User: The target is a phycobilisome protein from Cyanophyceae.

Target sequence: MTQLSETVKELIAKARIVSFTEWEQSHPKAAIAIFQAADDAGRYLSDEDLMQIQNLSPDNSAFIPVAQCLRDRAAEIVDEAREQVLATYPEIVQPGGGLYPPERAQACWRDFWHFLCCITYGIAASHTSYTSSTGLHHMNLLYQELQVPLDAMVLGLKSIKAASLKRCEPNQQEALTPYFDHLISKLAAFQ

Starting minibinder sequence: MTAEEKLEYFEKAIKKTKTKKEYYKQMSELMNKFGMDALFDVKLDEEVVEEARKYGVKLGEMPPKTVEDALKLLKFLKKVAKEKPEKFER

Modelled complex:
């Protein structure tokens, strides 16, 4: 892997996908702090986190079992999304492709893992507005700087949506769709 | 934890799994516990990639599709960590 420039390092630091600022009107600060701690660590919410969030914010906790399920199946979901990207863009990981050399491909699958993580925060909170406009602005700049193949990333998110929803109860799929579509629409608007 | 210690922990945990469903759940838990980068924080330069190909080890799956593939990857990475520890430095 080539050494990252100072510009890239700064963009990475500023490209935080999530913001919980809008949640203060609907969620106790103690619950928001649990989400913030998980995001600072780059981790899915633990069972203890989910239990505490449910206790602190019961009116917003209808989909906590879904967040738990998707967390526990994240490896399957991300692997399915990876396969869909490779089926659609088989040249993308070959020399000259946007996910070559191999560390670029691994970074892409790591981003898929993180995308799902961010979506599970919104689901666990029953709040579809979980992204940072400032963070996404810097992520867009980062994608441009690194020449990230945006079409592949958007397909990855759409594939994460499909793989996730098929693992959910059929009667919940309509209600869960906006959580995925929120992030899909934000990335699709990147330039 | 050192790279070798993390790799040993992963190997020990996935050896206990008996089904594909158990394996994927265990991998999800491990990747969440140790961070997204823990298993794959090896420098994928030409030397590592060529050595992986020589040993028949797939790189790039996240995670490997089977316990057998995961154990092959982990055995390879443990060898790299022991012989060429600089590949795990940042």
């Amino acid at each position: 892997m080539t050494q990252l420039s100072e510009t890239v390092k700064e963009l990475i630091a500023k490209a935080r996908i999530v913001s919980f600022t809008e949640w203060e009107q609907s969620h106790p600060k103690a619950a928001i702090a649990i989400f913030q701690a998980a995001d600072d660590a780059g981790r899915y919410l633990s069972d203890e986190d989910l239990m505490q969030i449910q206790n602190l914010s019961p009116d917003n906790s209808a989909f906590i079992p879904v967040a738990q399920c998707l967390r526990d199946r994240a490896a399957e979901i991300v692997d399915e999304a990876r396969e869909q990207v490779l089926a659609t863009y088989p040249e993308i990981v070959q020399p000259g492709g946007g996910l070559y050399p191999p560390e670029r491909a691994q970074a892409c699958w790591r981003d898929f893992w993180h995308f799902l993580c961010c979506i599970t925060y919104g689901i666990a909170a029953s709040h579809t507005s979980y992204t940072s406009s400032t963070g996404l602005h810097h992520m867009n700049l980062l994608y441009q700087e690194l020449q990230v193949p945006l079409d592949a990333m958007v397909l990855g998110l759409k594939s994460i949506k499909a793989a996730s929803l098929k693992r959910c109860e059929p009667n919940q799929q309509e209600a869960l769709t906006p959580y995925f579509d929120h992030l899909i629409s934000k990335l699709a608007a990147f330039q | 934890m050192t790279a070798e210690e993390k790799l040993e922990y992963f190997e020990k945990a996935i050896k206990k799994t008996k089904t594909k469903k158990e394996y994927y759940k265990q991998m999800s838990e491990l990747m969440n516990k140790f961070g997204m980068d823990a298993l794959f924080d090896v420098k994928l330069d030409e030397e590592v990639v060529e050595e992986a190909r020589k040993y028949g080890v797939k790189l790039g799956e996240m995670p490997p599709k089977t316990v057998e593939d995961a154990l092959k990857l982990l055995k390879f990475l443990k060898k790299v960590a022991k012989e060429k520890p600089e590949k795990f430095e940042r």

Reply: All structures and binding effects discussed here are computed predictions, not measurements.

User: In the first round, is D37G with L44E harmful or helpful to the complex?

Reply: Very harmful, by prediction. Binder D37 loses its salt bridge to target R110, and E44 keeps none of leucine's packing against target P102, E103 and Q106. Glycine may weaken the third helix, and target E103 may repel glutamate, but the effects cannot be separated.

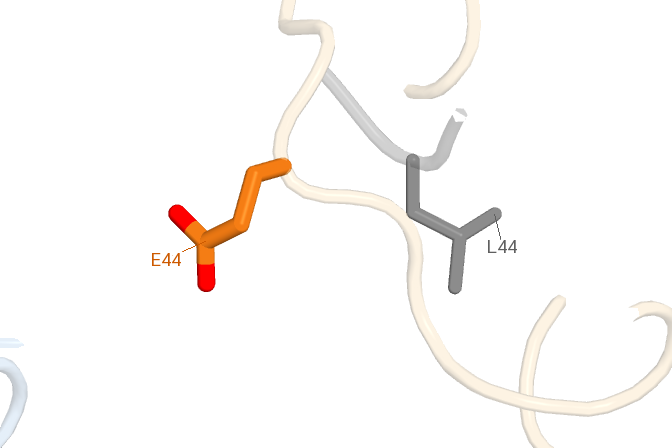
L44E, with the old binder laid onto the new pose, shows the old side chain gray and the new orange; target residues, blue in close-ups, are too distant to draw. In every panel, a dashed line is a polar contact in that particular model; the discussion ignores those that don't recur across predictions.

User: Characterise the binding outcome of Y23F with L30M.

Reply: Predicted binding is impaired. Neither position, both in the second helix, steadily touches the target before or after, so the effect seems indirect. Binder N32 and K33 lose backbone hydrogen bonds to target R43.

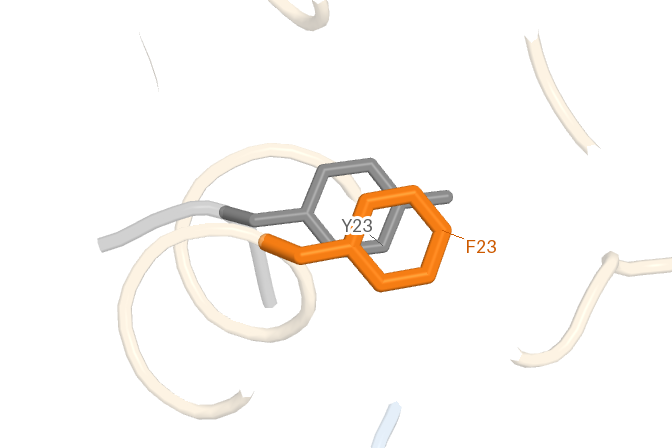
Y23F is shown, with no target residue near enough to draw.

User: Would E61P with K65L make the binder better?

Reply: Probably not; it looks far worse. In this binder loop, P61 meets target Q106 and W109 instead of R82, while L65 trades salt bridges with target D79 and E83 for packing against A75 and E76. The pose shifts, and binder S28 loses hydrogen bonds to the target backbone.

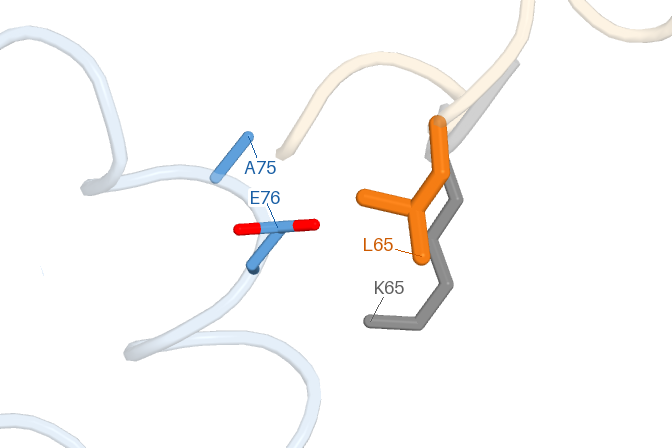
K65L appears with target A75 and E76, the old binder laid onto the new pose.

User: True or false: D37E would outperform the working design.

Reply: False; they are predicted to tie. Glutamate keeps aspartate's packing and salt bridge with target R110, so its extra length apparently adds nothing.

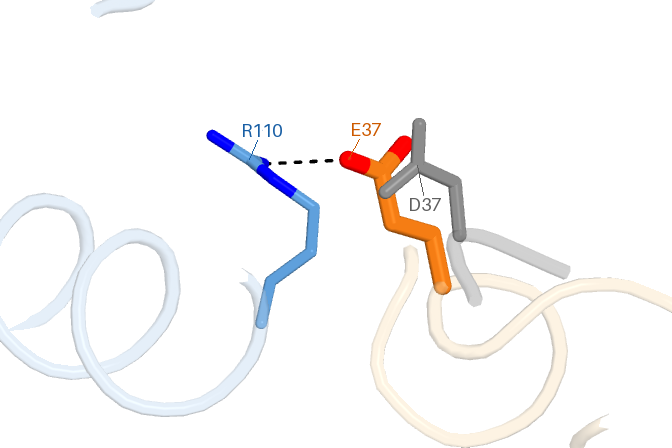
D37E appears with target R110.

User: Is E61Q worth synthesizing if my goal is tighter binding?

Reply: Probably not; modelled binding looks unchanged. Binder E61 rests against target R82, whereas glutamine only grazes R82 and W109, suggesting this loop charge is dispensable.

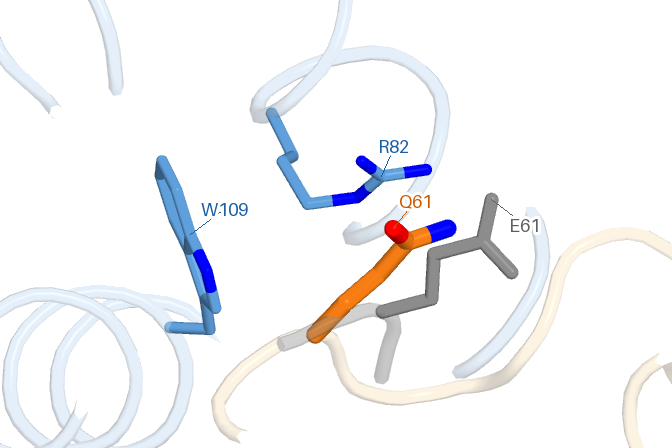
E61Q appears with target R82 and W109.

User: Is D37N with L44M harmful or helpful?

Reply: Helpful in the prediction, and both edits enter the working design. Binder N37 gives up the salt bridge to target R110, so that bridge seems nonessential. Binder M44 still packs against target P102 and E103, and its flexible, nonpolar chain may suit them, though neither edit can take sole credit.

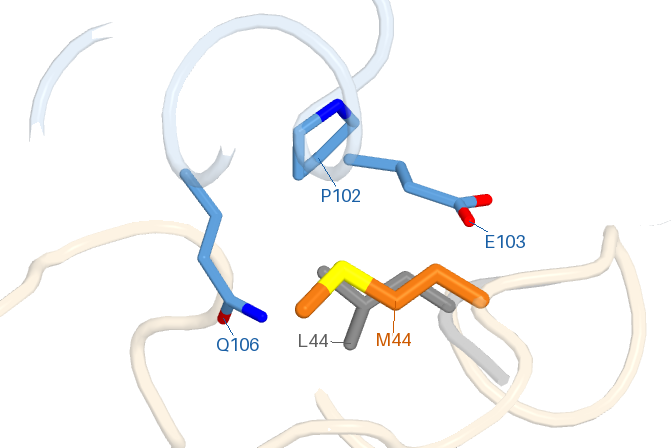
L44M appears with target P102, E103 and Q106.

User: Characterise the binding outcome of M62Q.

Reply: Computed binding is impaired. The binder loop's M62 lies against target W109, while glutamine merely brushes target R82. A polar amide is probably a poorer partner for tryptophan's ring.

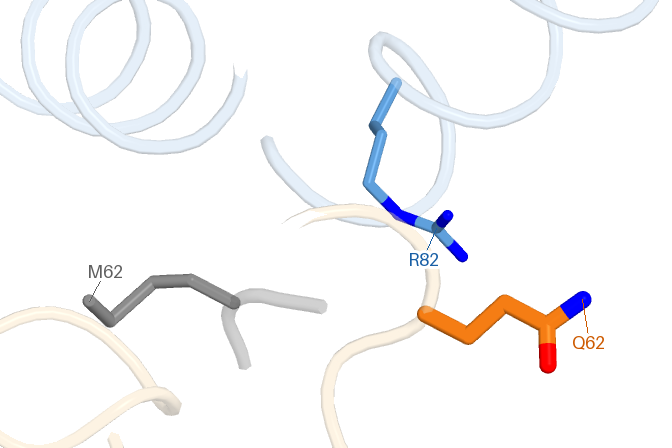
M62Q appears with target R82, the old binder laid onto the new pose.

User: Would K65L with R90K make the binder better?

Reply: Probably not; the prediction is far worse. Binder L65 touches target R82 but cannot replace lysine's salt bridge to E83. Binder position 90 has no steady contact either way, making the lost charge pair the likelier cause.

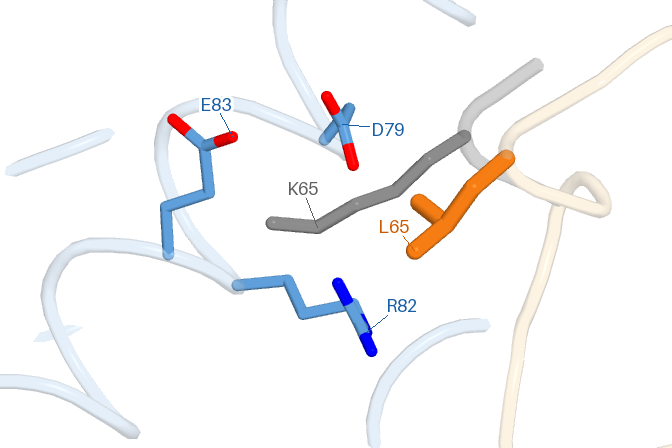
K65L appears with target D79, R82 and E83.

User: True or false: K25H with N32S would outperform the working design.

Reply: False; it is expected to underperform. Binder H25 sits more snugly against target D72 than lysine does. However, S32 meets target R71 and drops asparagine's packing and hydrogen bond with target Y44. These contacts do not establish which edit is responsible.

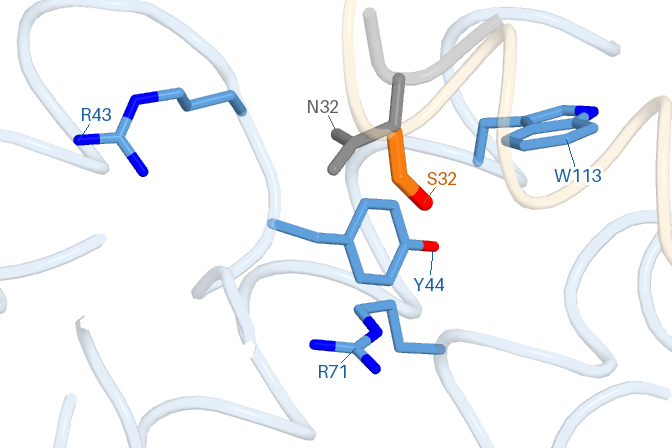
N32S appears with target R43, Y44, R71 and W113.

User: Is F40L with M44Q worth synthesizing for tighter binding?

Reply: No, it is predicted to bind worse. Binder L40 still touches target Q106 but loses its backbone hydrogen bond there, and Q44 lets go of target P102 and E103. The third helix may need larger nonpolar surfaces.

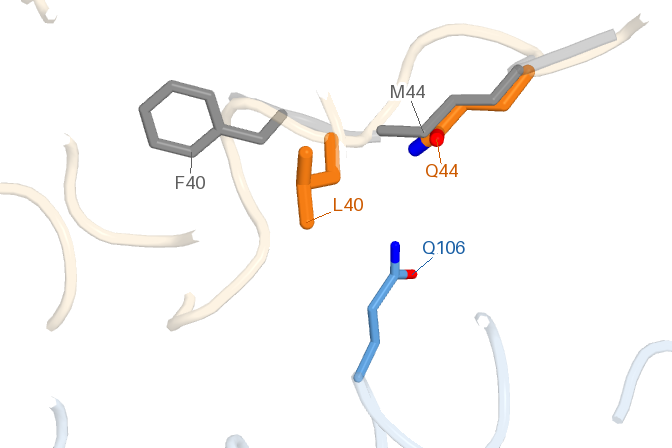
M44Q and F40L appear with target Q106, the old binder laid onto the new pose.

User: Is F40Y with L59A harmful or helpful?

Reply: Strongly harmful, as modelled. Binder Y40 keeps the backbone hydrogen bond to target Q106 but loses the packing, while A59 loses leucine's light touch on target P102. The added hydroxyl may fit poorly, or alanine may leave the loop undersupported.

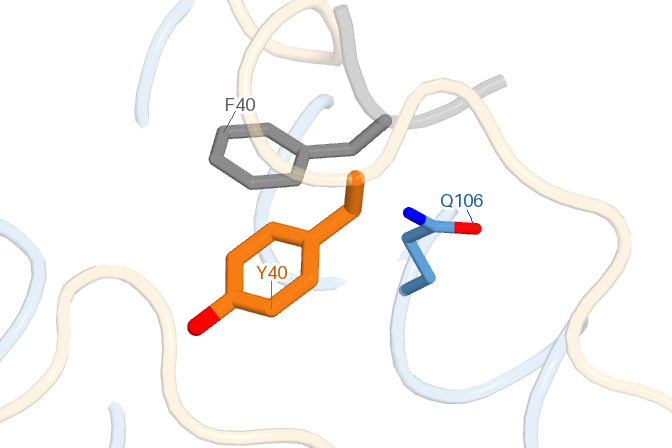
F40Y appears with target Q106.

User: Characterise the binding outcome of M27L with M44N.

Reply: Impaired binding is predicted. Binder L27 retains little of methionine's contact with target A75, and N44 leaves target P102 and E103. Glutamate, glutamine and asparagine all lose packing at binder position 44, suggesting a nonpolar preference, although none is tested alone.

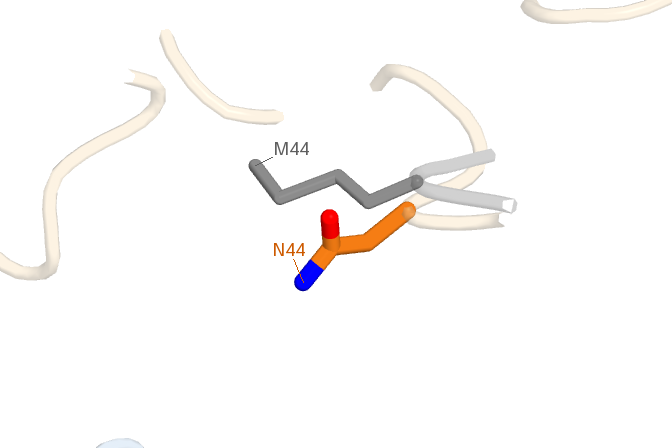
M44N is shown with the old binder laid onto the new pose and no target residue near enough to draw.

User: Would M31V make the binder better?

Reply: Probably, yes; the prediction improves, and V31 joins the working design. Like methionine, it packs against target W113, which binder M27 now also reaches, perhaps because valine leaves room. Binder N32 moves from target Y44 to R71, so holding Y44 appears optional.

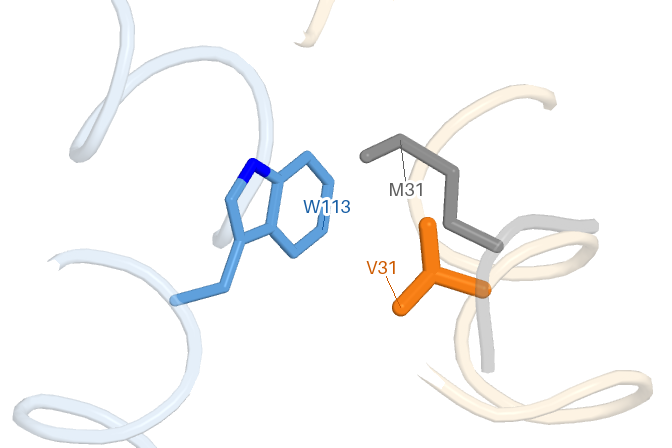
M31V appears with target W113.

User: True or false: Y24R with S28G would outperform the working design.

Reply: False; it is predicted to fare far worse, and cannot be placed reliably on the target. Beforehand, binder Y24 covers target A75, E76 and D79 and hydrogen-bonds to D79, while binder S28 bonds to the backbone of target D72, A74 and A75. Together they plausibly anchor the second helix.

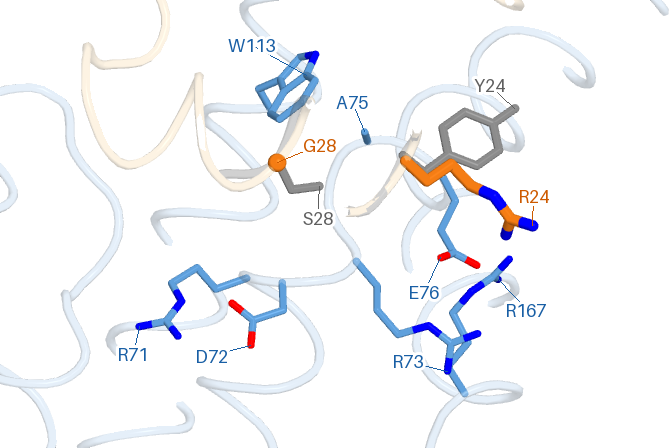
Y24R and S28G, laid onto the earlier design's pose, appear with target residues including D72, A75 and E76.

User: Is K33R with L59Y worth synthesizing for tighter binding?

Reply: No, expected binding is far worse. Binder position 33 has no steady contact either way. Y59 presses against target P102, which leucine only skims, while binder M44 loses target P102 and Q106. The ring may displace more useful packing.

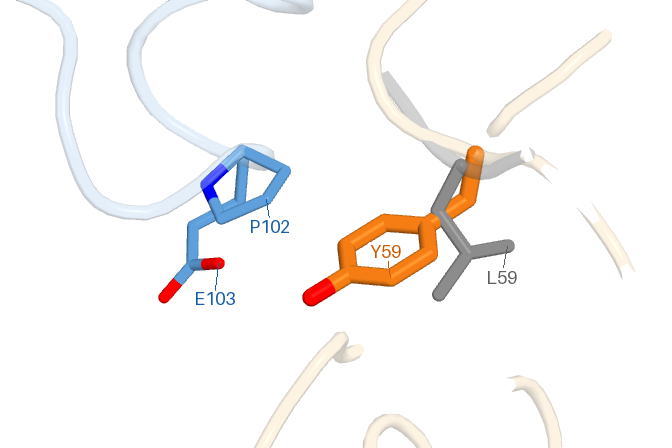
L59Y appears with target P102 and E103.

User: Is G35L harmful or helpful?

Reply: Very harmful, by prediction. Binder G35 lightly touches target G42 and R43. Leucine packs against R43, but binder M36 loses target G42 and binder M27 loses target W113. This turn between helices may need glycine's small size or backbone freedom.

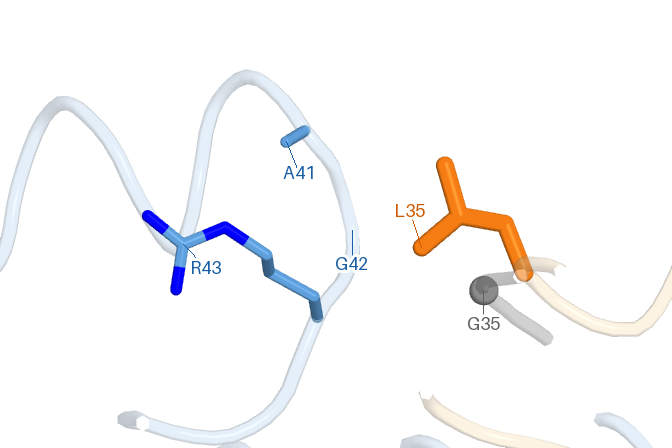
G35L appears with target A41, G42 and R43.

User: Characterise the binding outcome of L59M with M62F.

Reply: Modelled binding is impaired. Binder F62 adds target W109 to methionine's contacts with Q106, R110 and W113, and M59, like leucine, hardly reaches target P102. Losses elsewhere may outweigh that gain: binder M27 leaves target A75 and W113, and binder F40 loses its backbone bond to Q106.

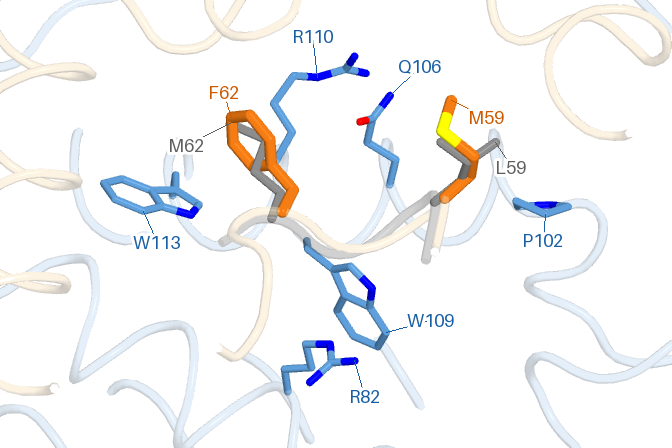
M62F and L59M appear with target R82, P102, Q106, W109, R110 and W113.

User: Would K43L with M62F make the binder better?

Reply: Probably, yes; predicted binding improves, and both edits join the working design. Binder L43 grazes target Q106, where lysine makes no steady contact. F62 packs against target W113, with backbone hydrogen bonds now to R82 and Q106. Binder N37 gains a backbone bond to target G42, and binder F40 reaches target R110. The previous round's M27 and F40 losses recur, so they cannot alone explain that result; phenylalanine's accompanying edit seems decisive.

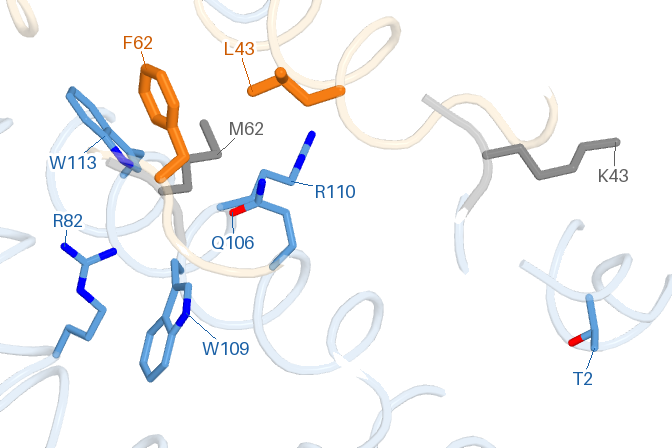
M62F and K43L appear with target T2, R82, Q106, W109, R110 and W113.

User: Which design is best overall?

Reply: The one carrying M31V, D37N, K43L, L44M and M62F. It is predicted to be far better than the start, with a confidently modelled interface.

Final sequence: MTAEEKLEYFEKAIKKTKTKKEYYKQMSELVNKFGMNALFDVLMDEEVVEEARKYGVKLGEFPPKTVEDALKLLKFLKKVAKEKPEKFER

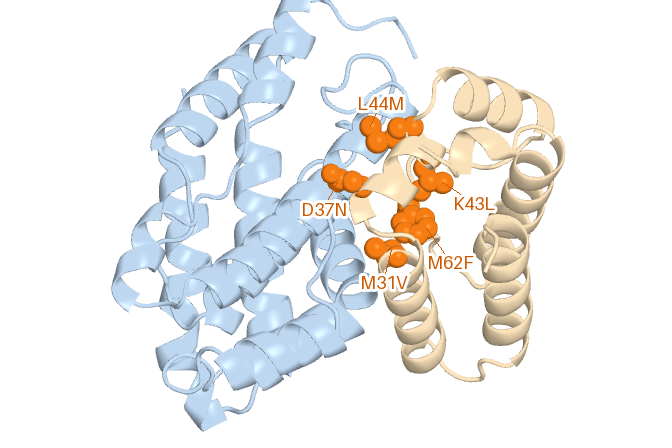
The final complex shows the target in pale blue, the binder in pale orange and side chains that differ from the start as orange spheres.

User: What does this target want from a binder?

Reply: The predictions favor nonpolar packing around target W113, supplied by binder V31, M36, F40, F62 and P63, with compact valine preferred over methionine at 31. They also favor a nonpolar chain at binder 44, where methionine ends up against target Q106, A107 and R110.

Around that patch, they favor keeping the binder's polar anchors: Y24's ring and hydroxyl at target D79, S28's small hydroxyl against the target backbone, and K65's positive charge beside target E83. Negative charge at binder 37 or 61 appears unnecessary.

On the binder, they disfavor leucine in the G35 turn and glutamine at 62. Paired edits also argue, less directly, against polar residues at 44, leucine at 65, and replacing F40 or L59.